# Designing an antibody Fv against an SCP2 sterol-binding domain protein

The target is an SCP2 sterol-binding domain-containing protein from the bacterium Salipaludibacillus, and the sequence shown may be only one domain of it. SCP2 domains are best known for binding sterols and other lipids.

Target sequence: METLLYSAINDMSQQEQASQLLKKYDIKVKLTCEDRVWYLDFQQSAVNVIQAVEEHEVAVFISGDEEVITHLLKGEDFLLAMSKRGDLIADGALKYLLWLEALFYLYYPKKSH

The binder is an antibody Fv, a VH paired with a VL. Residues are numbered sequentially along each chain; those marked VH or VL belong to the binder, and all others to the target.

Starting binder: VH: QVQLVQSGAEVKKPGSSVKVSCKASGGTDDVGVISWVRQAPGQGLEWMGWIMVFLSFSNYAQKFQGRVIITADESSNTAYMELNSLKSEDTAVYYCAKLRYEEDSERRNYYIDGLDIWGQGTMVTVSS VL: DIVLTQTPLSLPVSLGDQASISCRSSQSLEDSNGYIYLHWYLQKPGQSPKLLIYKVSNRASGVPDRFSGSGSGTDFTLKISRVEAEDLGVYFCSQLTYNYTTTFGAGTKLELK

Folding the sequences together gives this model.
Amino acid sequence: METLLYSAINDMSQQEQASQLLKKYDIKVKLTCEDRVWYLDFQQSAVNVIQAVEEHEVAVFISGDEEVITHLLKGEDFLLAMSKRGDLIADGALKYLLWLEALFYLYYPKKSH
Amino acid sequence: QVQLVQSGAEVKKPGSSVKVSCKASGGTDDVGVISWVRQAPGQGLEWMGWIMVFLSFSNYAQKFQGRVIITADESSNTAYMELNSLKSEDTAVYYCAKLRYEEDSERRNYYIDGLDIWGQGTMVTVSS
Amino acid sequence: DIVLTQTPLSLPVSLGDQASISCRSSQSLEDSNGYIYLHWYLQKPGQSPKLLIYKVSNRASGVPDRFSGSGSGTDFTLKISRVEAEDLGVYFCSQLTYNYTTTFGAGTKLELK
């Protein structure tokens, strides 16, 4: 999990389409994977893991077990579909949820069509 | 409530291209995902692709890959579908349609469950 | 690619009849968590399609309770308990997957005898 998360963060800024999407919004995301918590700071076209922040500063909350979060980070499923099925909990404004969905889909593996 | 208004009917020659517009108005800020669907005269519905308008992020049906280009202009809340190398079998009504979002106000969560708002359709006739 | 097969392709009725339309998928529309991506649309003469039933059995806003949907796996059914003149038109089943790809059945024309 941890290795995949840091790899995802690093690769988002290097993948051309994903890096363009990073320009769209500046938000903080709380990612809870079982008993581990990660704060993602999307700011100034970059994303970094940061220390704990005040809950009111978080725009999106995502919570799931390791298997589910791994599928999300690998772009193997769409965030809103996973939330609809109850695989994970995602709470945030629609625009931010769709944006994260696109980022995770674009950054990771080559999509064979 | 959201409305989708499409550009007017077009008559085209084989080998040319057509670009149909779909303007969203009158609703929430988040149009989300717009799909393009066509219907040849007397035939069924055929999905062509989708776009996340505010991200200009699109995906295409395999049949249309290489011939369709779906784009958007977020500032005007408008999606576009361009179909190239037109043939007579491309004669159809072209629809844009919005994915249904089901809002959970308690959790600010959304569910996507089909195409609930449709444009009026744009007839494209391809004839020599 | 998923193929949806509708039967019948034409359904002649008298007003007040019960009507039943079948949709069969080439593969299960049920994901690993039981979510089923099957929807129904009605296209009245000269009009755009309109969402009628979503997620197998949920009526869209404004759809009368004489419409009901059922099914699982690969076999789905739309029923109209008492056909009214406003119900005439073409019915399409459709699937919409987690990545928003969409397939339609060929349609069933509900028409007067």

The structures and the outcomes below all came from computation; none was measured in an experiment.

The site is mostly helical. Leu94, Leu97 and Leu98 form a greasy stretch, with Ala102, Tyr105 and Leu106 further along. Around it lie the basic residues Lys24, Lys84, Arg85 and Lys95, while a loop carries Glu76, Asp77 and Phe78. In the starting model, the VH loops covered the leucines and the VL loops sat over Phe78 and Arg85.

## 1. VH Tyr101→Glu, VL Tyr98→Leu, VL Tyr100→Thr

With these three mutations on the binder, predicted binding was far down vs. the running best, here the starting design, which was kept. VH Tyr101, in CDR-H3, had packed on Leu94 and Leu98. In CDR-L3, VL Tyr98 had packed on Asp77 and Phe78, and VL Tyr100 had packed on Phe78 and hydrogen-bonded to Glu101. The model gave no reliable placement for the mutant, so its new contacts cannot be read. A likely factor is the charge that glutamate brings to a leucine-lined surface, though the three changes were not separated.

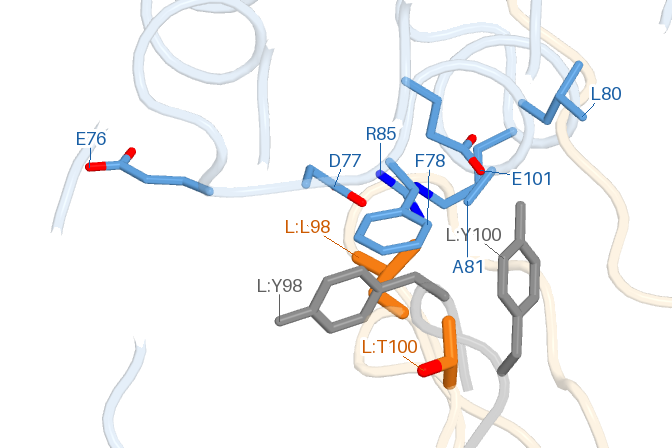
Close-up of VL Tyr98→Leu and Tyr100→Thr laid onto the earlier design's pose, with old side chains gray, new ones orange and target residues, including Phe78 and Glu101, blue. The close-ups each come from a single predicted structure, whose polar contacts are dashed; a bond that most other predictions lack is treated as absent in the text.

## 2. VH Leu55→Thr, VL Asn99→Met

Judged against the running best, this pair was predicted to confer diminished binding to the target, and it was not carried forward. VH Leu55, in CDR-H2, had packed on Leu21 and Trp99, and VL Asn99, in CDR-L3, on Phe78. Again the mutant's pose was too uncertain to interpret. Threonine is more polar than leucine, which may suit Leu21 and Trp99 less well, but the methionine could equally have contributed.

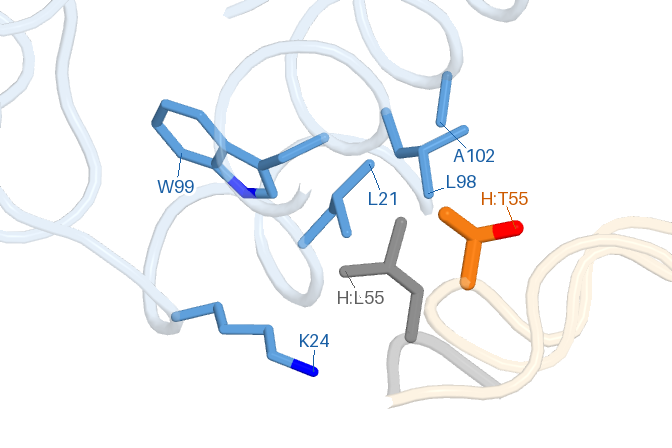
Close-up of VH Leu55→Thr, with Leu21, Lys24, Leu98, Trp99 and Ala102 of the target.

## 3. VH Asp113→Arg, VL Asn99→Asp

The form of the binder with these two mutations was predicted to grip the target more tightly, and it became the running best. VH Asp113, in CDR-H3, had made a salt bridge with Lys84; its arginine replacement made no lasting contact. VL Asp99 still packed on Phe78, as asparagine had. Elsewhere, VH Val31 gained packing on Leu94 and Lys95, and VL Tyr98 on Ala81, while VH Ile112 lost Leu80 and VL Asp31 lost its salt bridge with Arg85. With a salt bridge given up at each of two positions, the contacts do not readily explain the gain.

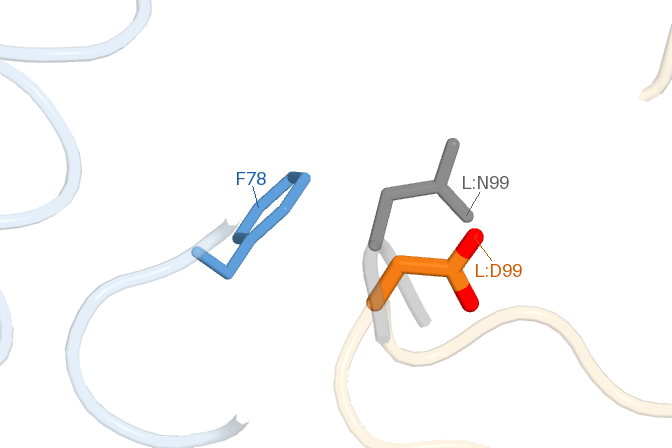
Close-up of VL Asn99→Asp, with Phe78 of the target.

## 4. VH Val33→Thr, VH Val53→Ile, VH Ile112→Pro

Summary for this trio: a predicted improvement, carried forward as the new running best. VH 33, in CDR-H1, and VH 53, in CDR-H2, had no steady target contact before or after. VH Ile112, in CDR-H3, had none either, and proline there only grazed Lys84. The changes appeared elsewhere: VH Tyr101 now packed on Leu80, VL Asp31 on Arg85 and VL Tyr98 on Asp77, while VH Tyr110 lost a hydrogen bond to the backbone of Leu94. Any benefit was probably indirect, and the contacts cannot assign it to one mutation.

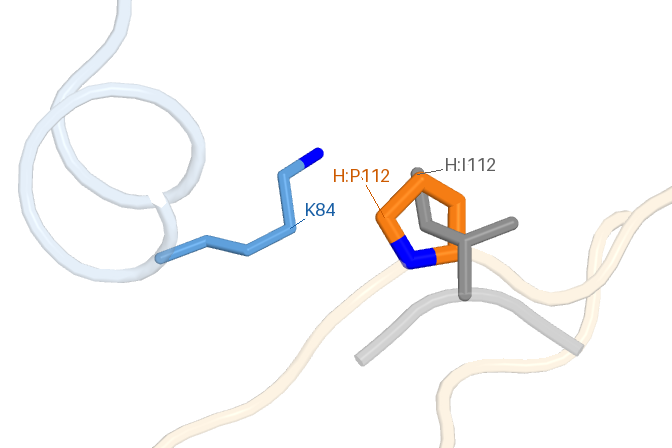
Close-up of VH Ile112→Pro, with Lys84 of the target.

## 5. VH Tyr110→Ile, VL Asn33→Ser, VL Tyr98→Asn

Introduced into the running best, these mutations produced no net change in predicted binding to the target, and the running best stayed as it was. VH Tyr110, in CDR-H3, had packed on Leu80, Leu94 and Leu97; isoleucine kept only Leu94. VL Asn33, in CDR-L1, had packed on Arg85 and hydrogen-bonded to its backbone, whereas serine packed on Lys84 and Arg85 and hydrogen-bonded to Lys84. VL Asn98 left Asp77 and Phe78 for Ala81 and a hydrogen bond to Lys84. The new polar contacts may have offset the lost packing.

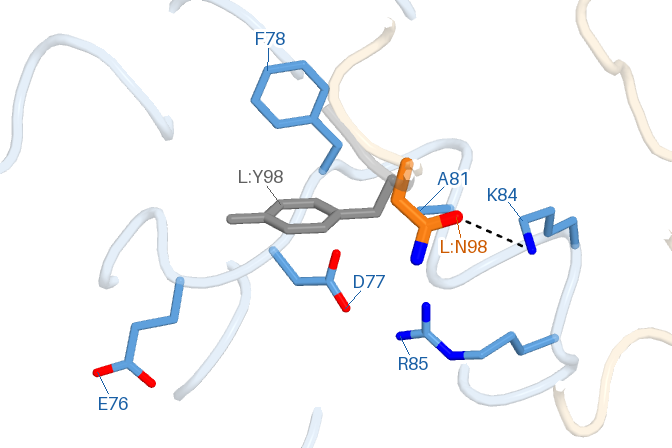
Close-up of VL Tyr98→Asn, with target residues including Asp77, Phe78, Ala81 and Lys84.

## 6. VH Tyr110→Val, VL Asn33→Asp

Regarding the target, this variant was predicted to be a far worse binder than the running best, which was retained. Valine at VH 110 kept packing on Leu94 but lost Leu80 and Leu97, much as isoleucine had. VL Asp33 packed on Lys84 and lost the hydrogen bond to Arg85's backbone. Packing also disappeared between VH Phe57 and Phe78, VH Tyr101 and Leu80, and VL Asp31 and Arg85. Unlike serine in design 5, aspartate gained no hydrogen bond in exchange, which may be part of the difference.

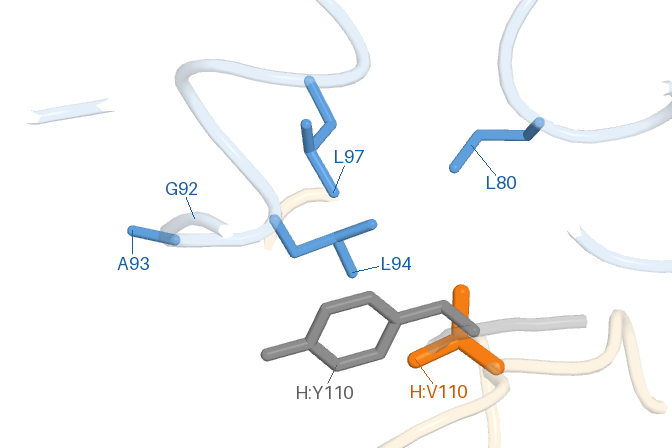
Close-up of VH Tyr110→Val, with Leu80, Gly92, Ala93, Leu94 and Leu97 of the target.

## 7. VH Trp50→Leu, VH Arg107→Ile, VL Tyr35→Asp

With these mutations on the binder, predicted binding was far down vs. the running best, and none was kept. VH Trp50, in CDR-H2, had packed on Phe78; leucine made no steady contact. VH Arg107, in CDR-H3, had only light contact with Ser83, Lys84 and Gly86, and isoleucine grazed Lys84 alone. VL Asp35, in CDR-L1, exchanged tyrosine's packing on Lys84 for a salt bridge. VH Asp30 gained another with Lys95, but VH Phe57 lost Phe78 and Ala102. The added charge pairs apparently did not repay the lost aromatic packing.

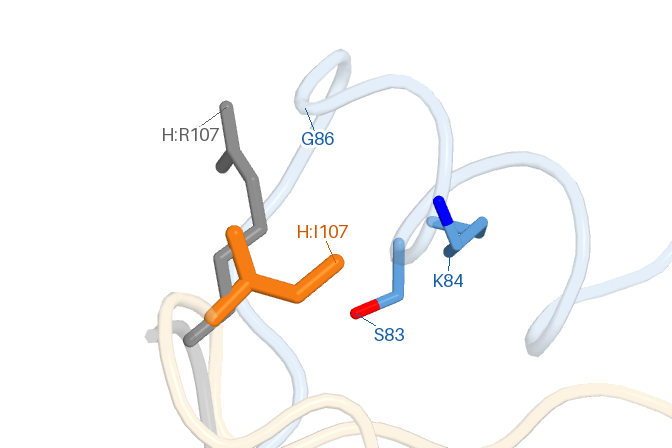
Close-up of VH Arg107→Ile, with Ser83, Lys84 and Gly86 of the target.

## 8. VH Phe54→Gln, VH Arg107→Asn

Judged against the running best, this pair was predicted to confer much diminished binding to the target, so the running best stood. VH Phe54, in CDR-H2, had packed on Lys95 and Leu98 while its backbone hydrogen-bonded to Lys24. Glutamine lost all of that, leaving faint contact with Lys24 and Tyr25. VH Asn107 gave up arginine's already light contacts. New contacts from VH Val31 to Leu98 and from VH Tyr110 to the backbone of Gly92 did not compensate. Glutamine's polarity probably suits Leu98 poorly.

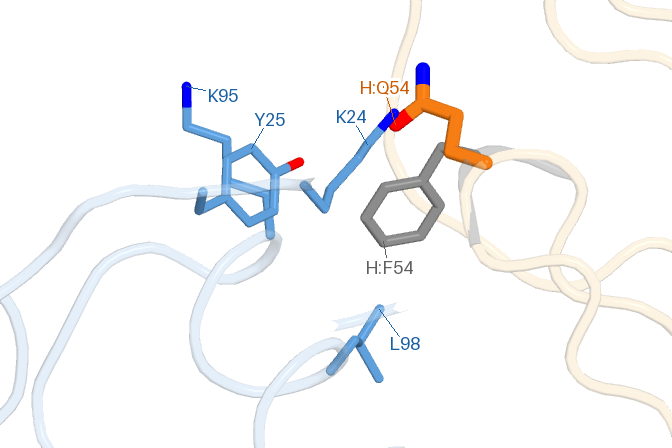
Close-up of VH Phe54→Gln, with Lys24, Tyr25, Lys95 and Leu98 of the target.

## 9. VH Leu99→Ile, VL Asn33→Asp

The form of the binder with these mutations was predicted to grip the target far less tightly, and it was set aside. VH 99, in CDR-H3, had no steady target contact with either side chain. VL Asp33 packed on Lys84 and Arg85 but again lost asparagine's hydrogen bond to the backbone of Arg85. VH Trp50 and VH Phe57 both came away from Phe78, and VH Leu55 from Leu98. The missing hydrogen bond is a plausible contributor, as in design 6, though each time aspartate arrived with a partner mutation.

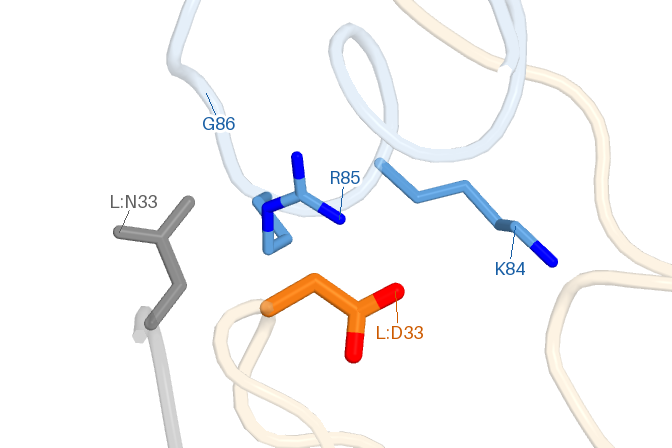
Close-up of VL Asn33→Asp, with Lys84, Arg85 and Gly86 of the target.

## 10. VH Phe54→Leu, VL Ser32→Ile

Summary for this pair: a large predicted setback, with the running best unchanged. VH Leu54 lost the packing on Lys95 and Leu98 and the backbone hydrogen bond to Lys24, keeping only a faint touch on Lys24. VL Ile32, in CDR-L1, gained packing on Arg85 and Gly86, where serine had made slight contact with Arg85 and Asp87. Leucine is greasy but smaller than phenylalanine and has no ring, so greasiness alone may not be enough at VH 54.

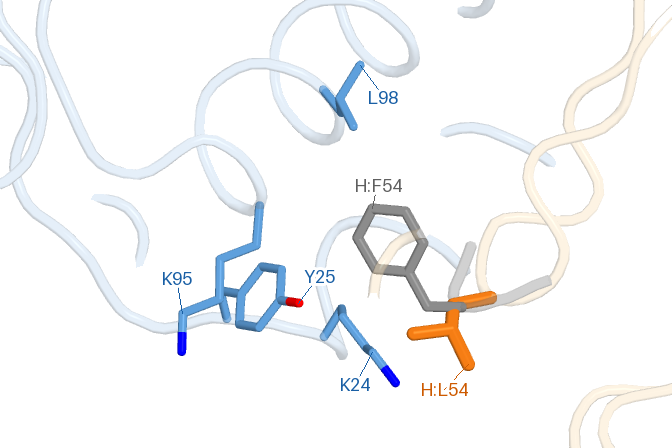
Close-up of VH Phe54→Leu, with Lys24, Tyr25, Lys95 and Leu98 of the target.

## 11. VL Asp31→Ser, VL Asp99→Pro

Introduced into the running best, these mutations produced a large loss in predicted binding to the target and were dropped. VL Asp31, in CDR-L1, had packed on Arg85; serine only brushed Lys84 and Arg85. VL Pro99 still packed on Phe78, as aspartate had. Further away, VH Trp50 and VH Phe57 lost Phe78, and VH Leu55 lost Leu98. Both mutations removed a negative charge from a binder facing several basic residues, which may have counted against them.

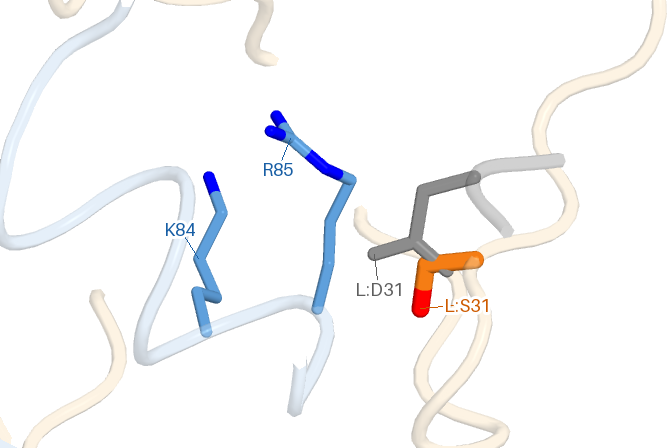
Close-up of VL Asp31→Ser, with Lys84 and Arg85 of the target.

## 12. VH Tyr111→Leu, VL Tyr98→Ile

Regarding the target, this variant was predicted to be a far worse binder than the running best, which was kept. VH Tyr111, in CDR-H3, had packed on Lys84; leucine made no steady contact. VL Ile98 left Asp77 and Phe78 and packed on Arg85. VH Tyr110 gained hydrogen bonds to the backbones of Gly92 and Leu94, but VH Phe57 lost Phe78. Asparagine at VL 98 had also left Phe78, yet it found a hydrogen bond to Lys84; isoleucine's side chain cannot form one, which may matter.

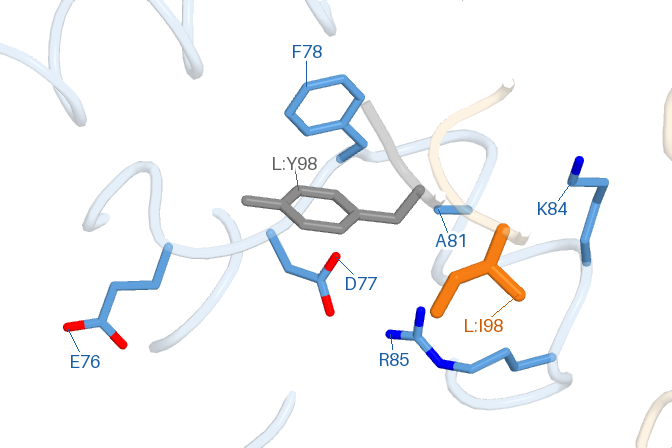
Close-up of VL Tyr98→Ile, with target residues including Asp77, Phe78, Ala81 and Arg85.

## 13. VH Gly32→Asp, VL Ile36→Pro

With these two mutations on the binder, predicted binding was up vs. the running best, and the pair was carried forward. Neither VH 32, in CDR-H1, nor VL 36, in CDR-L1, had a steady target contact before or after. Elsewhere, VH Asp104 gained a salt bridge with Lys84, while VL Lys55 came close to that same lysine, an unfavorable pairing of like charges, and VL Asp31 lost its packing on Arg85. The new salt bridge may have helped, but the contacts do not show how either mutation brought it about.

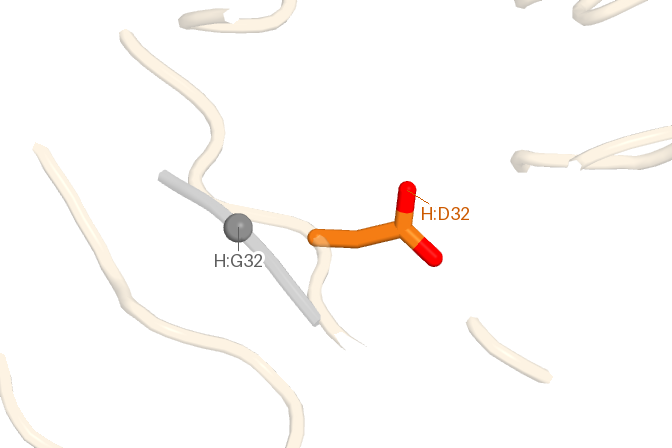
Close-up of VH Gly32→Asp, with no target residue close enough to be drawn.

## 14. VH Val31→Trp, VL Asp99→Met

Judged against the running best, this pair was predicted to confer much diminished binding to the target, and it was not adopted. VH Val31, in CDR-H1, had packed on Leu94, Lys95 and Leu98; tryptophan touched the same three only lightly. VL Met99 moved from Phe78 to Leu98. The like-charge approach of VL Lys55 to Lys84 also disappeared, without rescuing the design. Tryptophan may simply be too large for a spot that valine filled well.

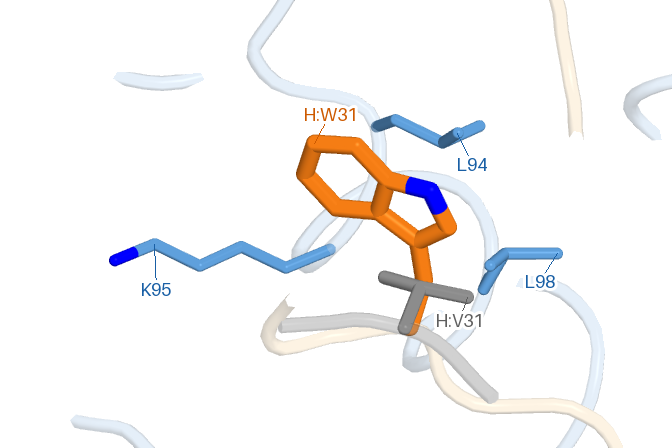
Close-up of VH Val31→Trp, with Leu94, Lys95 and Leu98 of the target.

## The final design

Design 13 was the overall best, predicted to bind far better than the starting design, with a confidently modelled interface.

Final binder: VH: QVQLVQSGAEVKKPGSSVKVSCKASGGTDDVDTISWVRQAPGQGLEWMGWIMIFLSFSNYAQKFQGRVIITADESSNTAYMELNSLKSEDTAVYYCAKLRYEEDSERRNYYPRGLDIWGQGTMVTVSS VL: DIVLTQTPLSLPVSLGDQASISCRSSQSLEDSNGYPYLHWYLQKPGQSPKLLIYKVSNRASGVPDRFSGSGSGTDFTLKISRVEAEDLGVYFCSQLTYDYTTTFGAGTKLELK

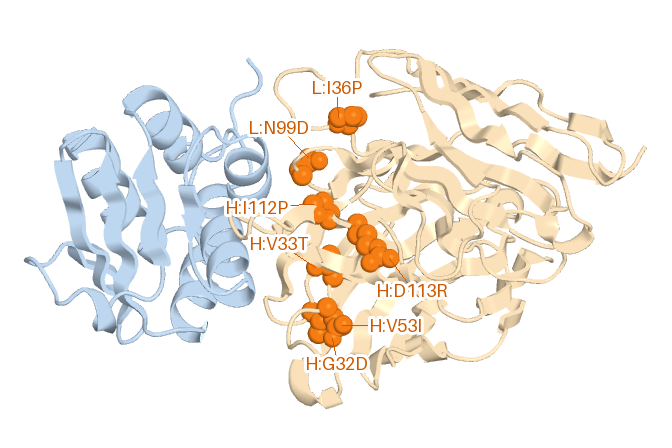
The whole final complex, with the target pale blue, the binder pale orange and the side chains that differ from the start shown as orange spheres.

## What this target wants from a binder

The predictions favor a greasy, largely aromatic VH surface over the leucine stretch. VH Phe54 is the clearest case: glutamine and leucine both lost its contacts in much weaker designs, although each had a partner mutation. VH Tyr101, Leu55 and Phe57 also belong to this core, and VH Val31 appears to favor a compact side chain. VH Tyr110 is less strict, since isoleucine was tolerated in a neutral combination.

Phe78 favors aromatic neighbors, chiefly VH Trp50, VH Phe57 and VL Tyr98. At VL 98, leucine and isoleucine appeared only in weaker designs, while asparagine was tolerated alongside other changes. VL 99 favors aspartate over methionine or proline, though never in isolation.

Near the basic residues, the modelled partners are VH Glu74 for Lys24 and VH Asp104 for Lys84. Negative charge is not welcome everywhere, however: VL 33 favors asparagine, perhaps serine, over aspartate. The predictions advise against putting charge among the leucines, trimming VH Phe54, or trading aromatic packing for salt bridges. Some gains came with mutations that barely touched the target or missed it altogether, and their cause remains open.